Side-chain replacements in a nanobody against tRNA_anti-like

The target was tRNA_anti-like, from an unclassified Flavihumibacter.

Target sequence: MAIAIGAGYILYEYRKLPADLTERKADFSMSAKKLAEEFHLNEALAEQNYTGKILEVSGPVKEINSEEYLMILGDSSYPVMISCALKPGGEKLILNEGTKANVVIRGVCTGYLLDVQLNNGVIINKN

Starting nanobody, numbered sequentially rather than by an antibody scheme: QVQLVESGGGLVQPGRSLRLSCAASGYTLRYAPVAWYRQAPGKQRELVASINFSGITKYADSVKGRFTISRDNGKNTVYLQMNSLKPEDTAVYYCNVAIHDYWGQGTQVTVSS

Folding the sequences together gives this model.
Amino acid sequence: MAIAIGAGYILYEYRKLPADLTERKADFSMSAKKLAEEFHLNEALAEQNYTGKILEVSGPVKEINSEEYLMILGDSSYPVMISCALKPGGEKLILNEGTKANVVIRGVCTGYLLDVQLNNGVIINKN
Amino acid sequence: QVQLVESGGGLVQPGRSLRLSCAASGYTLRYAPVAWYRQAPGKQRELVASINFSGITKYADSVKGRFTISRDNGKNTVYLQMNSLKPEDTAVYYCNVAIHDYWGQGTQVTVSS
């Protein structure tokens, strides 16, 4: 992959990760709300279906903490939220753009503790 | 560098109270689920209490009504208020940020006559 010049090179450094889900095919694609509702309604079935799987989920951003590489998806209509641990790098560029709109996150579902947990997340489409 | 430091443990008589603190540095606790676990000698580590971003809480059945988890975002600290302590609450108590698997070193609570 070609390295971008100047500011892009600095952002490339932050985005250089051991595993890059940007190029991986998701096992499931759904709205973040549907995912949250499935875990809320039947946690055991949802864990059986999704734990260890690569999920591509879309939904509104509730909160972002770029220093901790954490993004919360959801709004007041969600029964539970989705906590996304992001891979370092790309999220800083998106956060600097100041958008609070919907995002698409691809990540590995690692479980549920009051919130659905995604790890190794990458932002696919910010709009 | 992330550090979680538990404090507030000690030796107390049954029926008394303790307040545990988990202070974080290098990480902002406000945004992630935080849990208290405990481990008695020879036992598996068990979940005691947790609190999420929205302030929703969950407790083990053995501590419901006696323990309260809370968060002070201004101090970047999570607390476990432990009332009506019993000998079976004797354990090392650990603070955990689940999504990143961060753990503190633990604080000993001993409830004995």

All structures and binding outcomes here were computational predictions, and none was measured.

The predicted consequence of Y31L for complex formation was a large gain. In CDR1, Tyr31 had rested against the target's Glu63, Asn65 and Leu70. Leucine kept those partners and added Ile64, while the binder's Phe53 picked up the target's Ile72. The smaller aliphatic side chain probably let both loops settle better against this partly hydrophobic surface. This mutant became the parent.

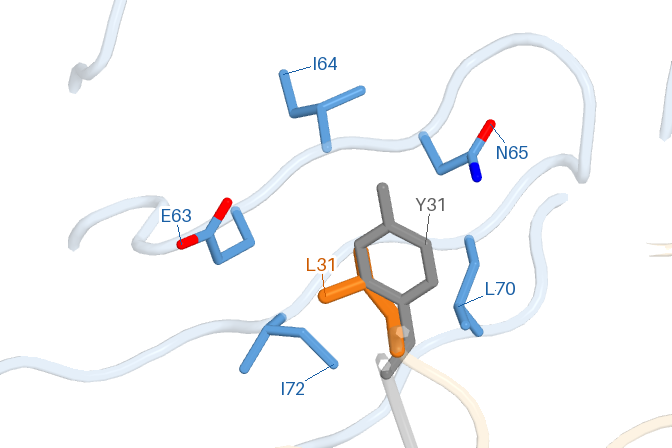
Y31L beside target Glu63, Ile64, Asn65, Leu70 and Ile72, with the old side chain gray, the new one orange and target residues blue. In every panel, a dashed line is a polar contact in that particular model; the text follows the consensus of the predictions, so the two can differ.

After R30Q/F53M/D101K, the modelled interface was plausibly far less stable than the parent's. Arg30 had formed a salt bridge with the target's Glu63, Phe53 in CDR2 had lain against Lys62, Ile72 and Met81, and Asp101 in CDR3 had no consistent partner. The mutant could not be placed reliably on the target, so this result alone could not apportion the loss. It was set aside.

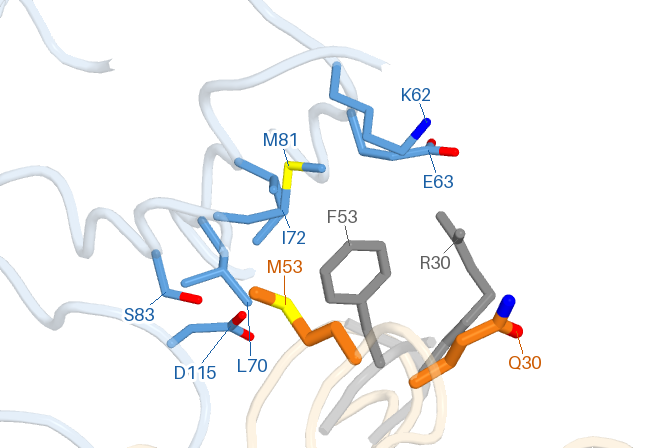
F53M and R30Q laid onto the parent's pose, near target Lys62, Glu63, Ile72 and Met81.

What T28S did to predicted binding was essentially nothing. Both threonine and serine at this CDR1 position hydrogen-bonded to the target's Glu68 through the backbone, which may explain why the methyl group was dispensable. The parent kept Thr28.

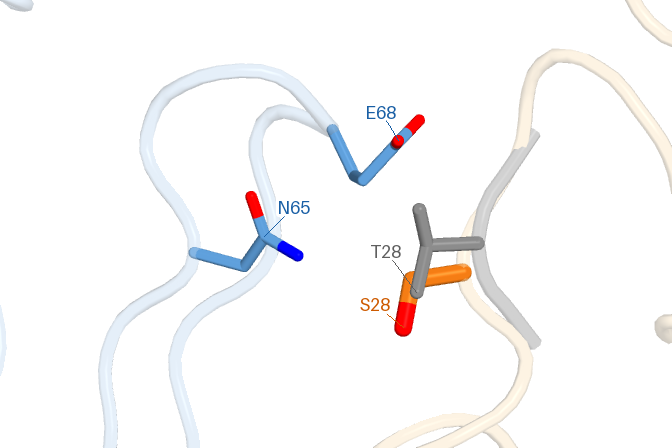
T28S beside target Asn65 and Glu68.

The binder with F53W was a weaker predicted hit than the parent. Tryptophan held on to the target's Lys62 but lost Ile72 and Met81, suggesting that the larger ring could not sit where phenylalanine had. New packing between the binder's Pro33 and the target's Leu113 did not make up the difference, and Phe53 stayed.

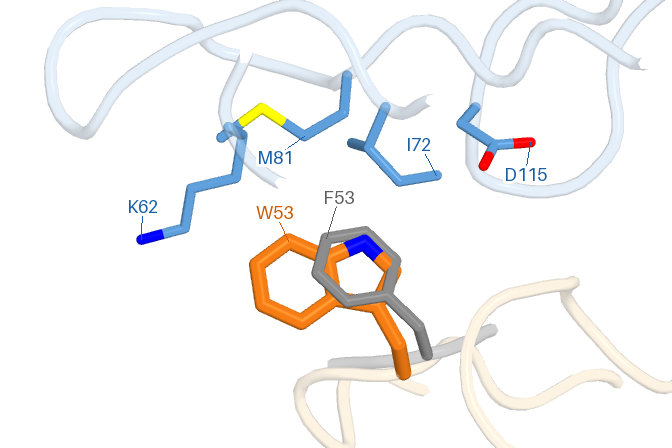
F53W with target Lys62, Ile72, Met81 and Asp115.

For F53M, the computed consequence was a large loss in complex formation. No dependable binding geometry emerged. Methionine is hydrophobic but flexible, so the target's Lys62, Ile72 and Met81 apparently needed a rigid, flat ring of the right size. This replacement was dropped, and was by itself enough to account for the earlier triple mutant's loss.

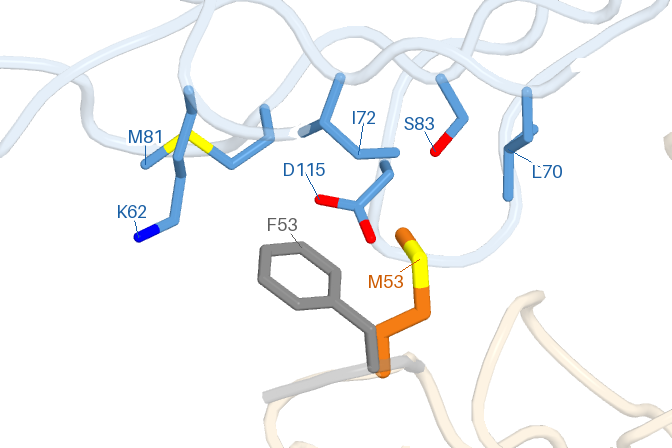
F53M among target Lys62, Leu70, Ile72 and Met81.

The predicted interface after T28Y/F53Y/I99L was plausibly much less stable. The mutant put a bulky ring beside the target's Glu68, added a hydroxyl to the ring at binder position 53, and moved the branch point of Ile99 in CDR3. That isoleucine had packed against the target's Leu70, Ser83, Ala85 and Gln117, with a backbone hydrogen bond to Asn119. With the mutant's placement uncertain, no single replacement could be blamed, and none was kept.

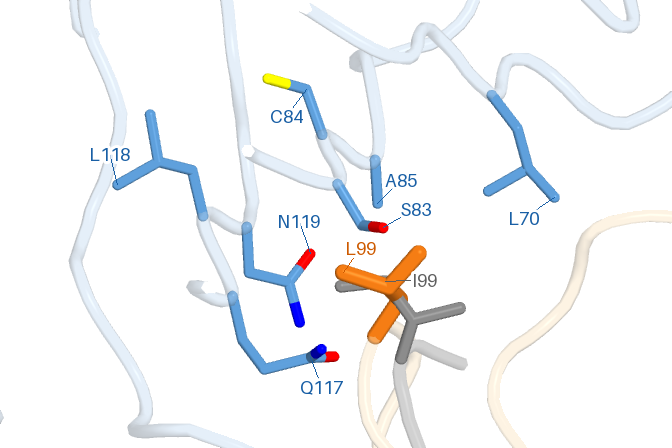
I99L near target Leu70, Ser83, Ala85, Gln117 and Asn119.

Relative to the parent, Y27A/N52R/F53L sharply reduced predicted binding. Tyr27 in CDR1 had leaned on the target's Glu68, and Asn52 in CDR2 had touched Leu114 and hydrogen-bonded to Asp115. The mutant had no trustworthy pose. Losing the Phe53 ring was a reasonable suspect, though shortening residue 27 or lengthening residue 52 could also have mattered. The parent stood.

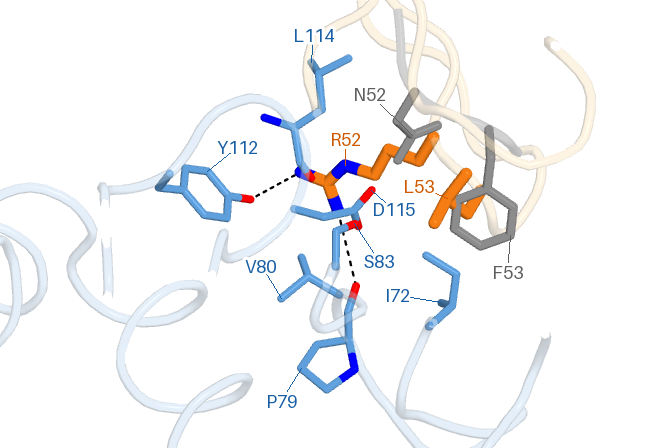
N52R and F53L near target Ile72, Pro79, Leu114 and Asp115.

With I51L, the binder was a weaker hit by prediction. Either side chain at this CDR2 position only grazed the target's Leu114, so the contacts did not explain the loss. Ile51 was retained.

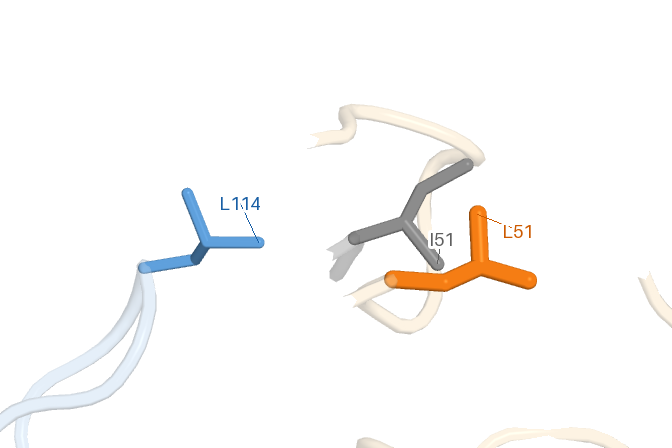
I51L beside target Leu114.

The modelled consequence of I99Y was a large loss in complex formation. Isoleucine had fitted among the target's Leu70, Ser83, Ala85 and Gln117, whereas the tyrosine mutant found no convincing position on the target. A long aromatic side chain was probably too much for that space, and may have disrupted the backbone bond to Asn119. It was discarded.

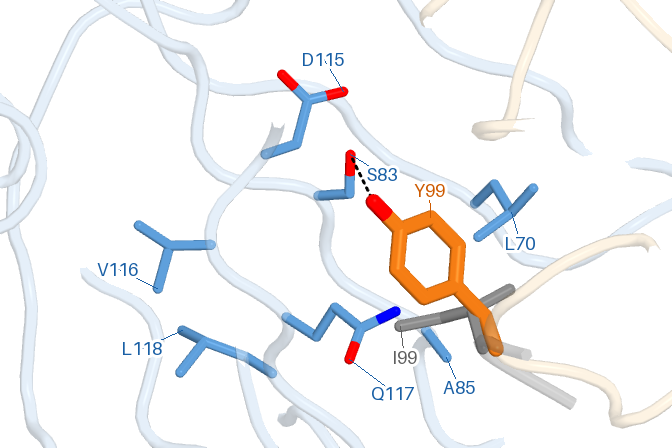
I99Y among target Leu70, Ser83, Ala85 and Gln117.

Following Y27F/L31I/D101G, the computed interface was plausibly less stable. Phe27 kept the target's Glu68 and added Leu70, Ile31 had the same partners as Leu31, and Gly101 brushed the target's Leu11. Those contacts gave no clear reason for the decline. Altered branching at residue 31 or extra flexibility in CDR3 was possible, but neither was isolated. The parent was unchanged.

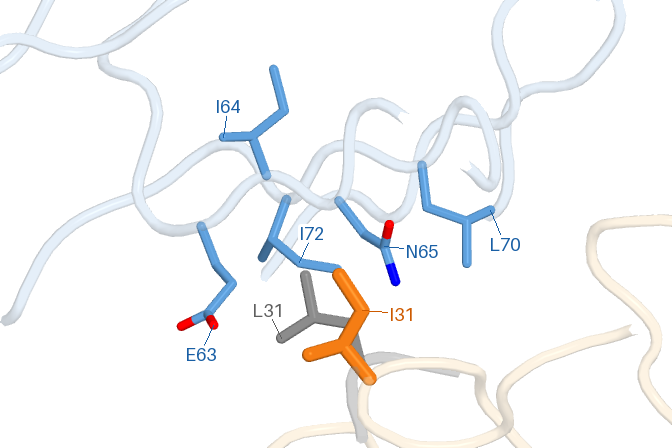
L31I with target Glu63, Ile64, Asn65, Leu70 and Ile72.

What S54R did to predicted binding was improve it. Ser54 in CDR2 had made no lasting contact. Arginine reached across to pack against the target's Met81 and form a salt bridge with Asp115. Its long aliphatic stem and charged tip appeared to suit a spot where a hydrophobic residue lay near an acid. This mutant became the parent.

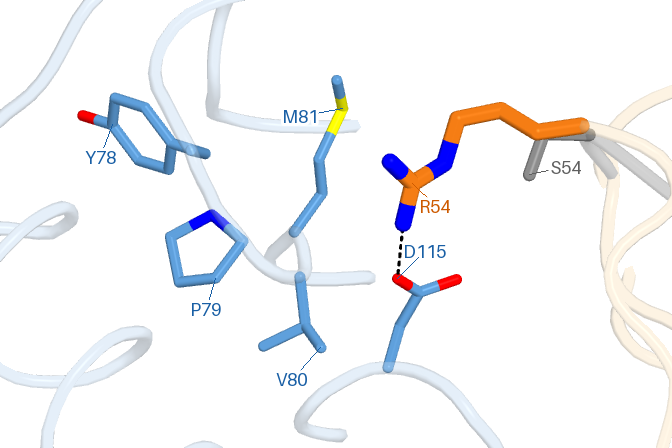
S54R near target Tyr78, Pro79, Val80, Met81 and Asp115.

The binder carrying A32W was predicted to be a far weaker hit. Ala32 in CDR1 had only just reached the target's Leu70. Tryptophan packed against it and hydrogen-bonded to Glu68, and the binder's Pro33 gained Leu113. However, the binder's Ile99 lost Leu70, and Thr28 traded its packing on Glu68 for a hydrogen bond. The indole seemed to win its contacts by displacing better ones, and it was not kept.

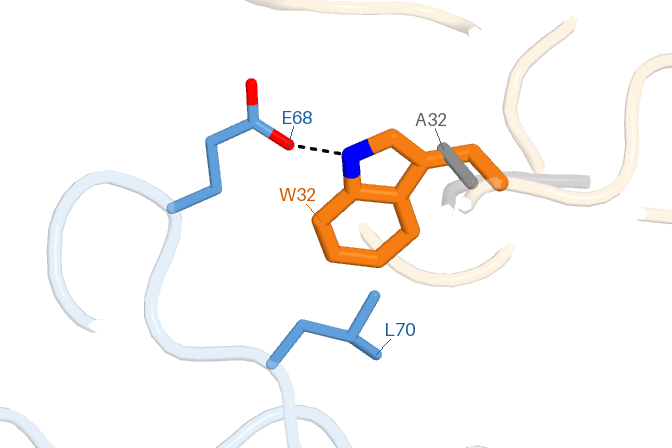
A32W beside target Glu68 and Leu70.

For P33T/A98V/D101N, the expected consequence for complex formation was a gain. Pro33 in CDR1 had skimmed the target's Leu113, and Ala98 in CDR3 had skimmed Leu113 and Gln117. Threonine and valine turned these into real packing, plausibly by filling small gaps. Asn101 removed a negative charge but, like aspartate, had no regular partner. Their separate contributions were unknown, and all three went forward in the new parent.

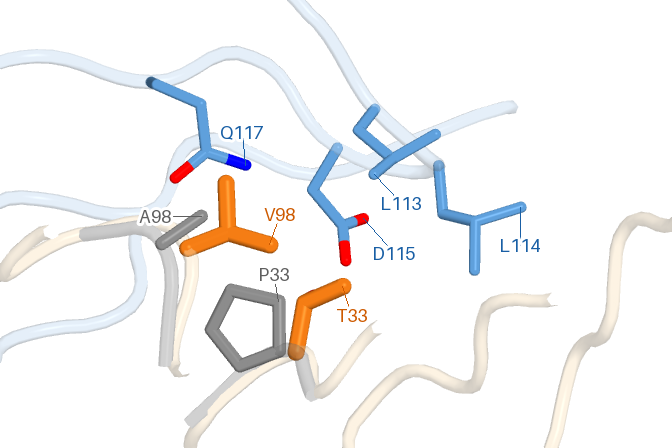
A98V and P33T with target Leu113, Leu114, Asp115 and Gln117.

The predicted interface after A32T/T33S/I99L was plausibly less stable than that parent's. Thr32 touched the target's Leu70 as lightly as alanine had, while Ser33 made only glancing contact with Leu113 and Asp115. Leu99 kept isoleucine's partners and added Ser83 and Cys84, and the binder's His100 gained Ala85, but its Leu31 lost Ile64. Looser packing in CDR1 may have outweighed the additions in CDR3, although the replacements were not separated. None was adopted.

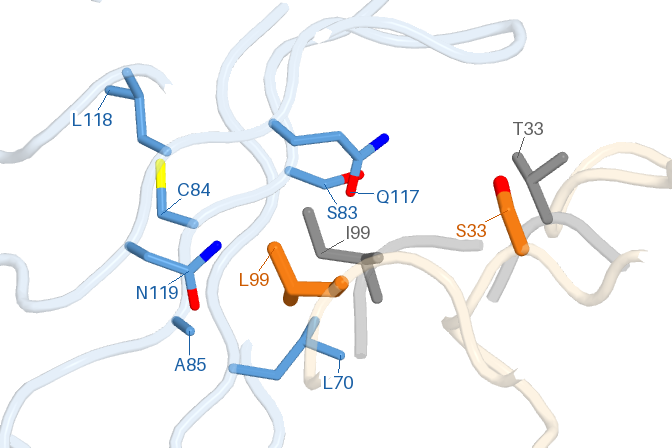
I99L and T33S, shown with target Leu70, Ser83, Cys84, Ala85, Gln117 and Asn119.

Relative to the parent, Y27R did essentially nothing to modelled binding. Arginine packed against the target's Glu67 as well as Glu68, without a salt bridge. The binder's Thr28 lost its hold on Glu68, while Arg30 and Leu31 gained backbone hydrogen bonds to it, and Leu31 reached Ile72. The loop appeared to exchange one set of contacts for an equivalent one. Tyr27 stayed.

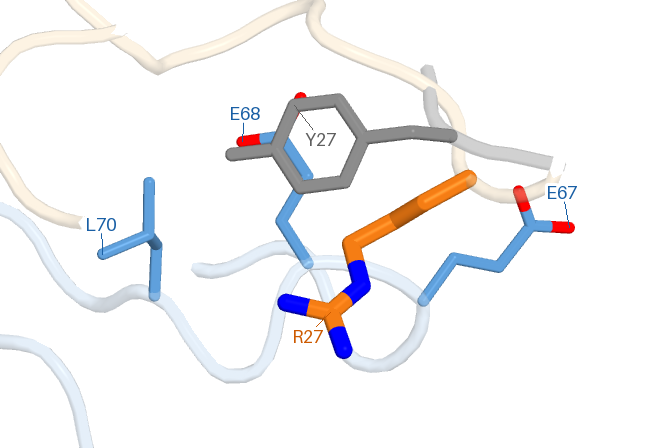
Y27R beside target Glu67, Glu68 and Leu70.

The binder with R30Q was a comparable predicted hit to the parent. Glutamine gave up the salt bridge to the target's Glu63 and found no steady substitute. That ion pair evidently contributed little, perhaps because water competed for both charges. Arg30 remained.

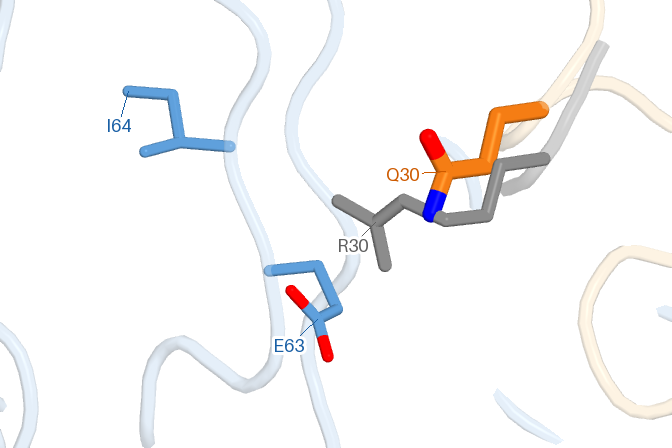
R30Q beside target Glu63 and Ile64.

The best design overall combined Y31L/P33T/S54R/A98V/D101N. Its interface was confidently modelled, and it was predicted to bind far better than the starting nanobody.

Final sequence: QVQLVESGGGLVQPGRSLRLSCAASGYTLRLATVAWYRQAPGKQRELVASINFRGITKYADSVKGRFTISRDNGKNTVYLQMNSLKPEDTAVYYCNVVIHNYWGQGTQVTVSS

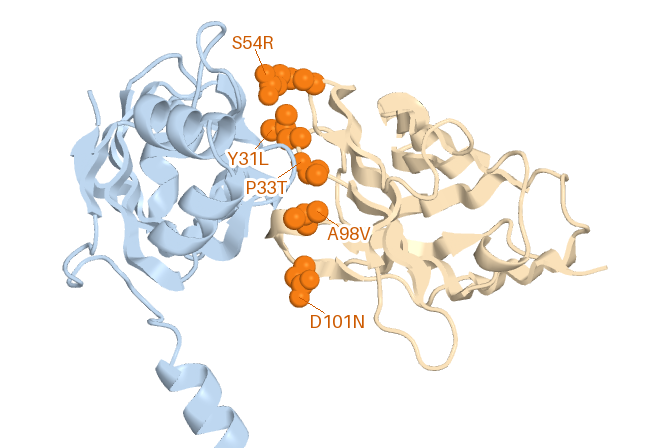
The whole final complex, with the target pale blue, the binder pale orange and side chains that differ from the start as orange spheres.

The predictions favored closely fitted side chains across the target's strands. At binder position 31, they preferred leucine to tyrosine against the target's Glu63, Ile64, Asn65 and Leu70. At 53, they favored phenylalanine against Lys62, Ile72 and Met81, and every mutant that replaced it fared worse. At 99, they favored compact isoleucine against Leu70, Ala85 and Gln117, with its backbone bonded to Asn119.

Along the target's loop from Leu113 to Asp115, the favored arrangement had binder Arg54 pairing with Asp115 while packing on nearby Met81, and Asn52 also bonding to Asp115. Small branched Thr33 and Val98, favored as a set with Asn101, covered Leu113 alongside the binder's Leu47 and Ser50. The binder's Tyr27, Thr28 and His100 held the target's Glu68, though positions 27, 28 and 30 each tolerated a replacement.

The predictions argued against large aromatics at binder positions 32 and 99, tryptophan or methionine at 53, and leucine at 51. Added contacts were no guarantee of better predicted binding, particularly when they came at the expense of existing hydrophobic packing.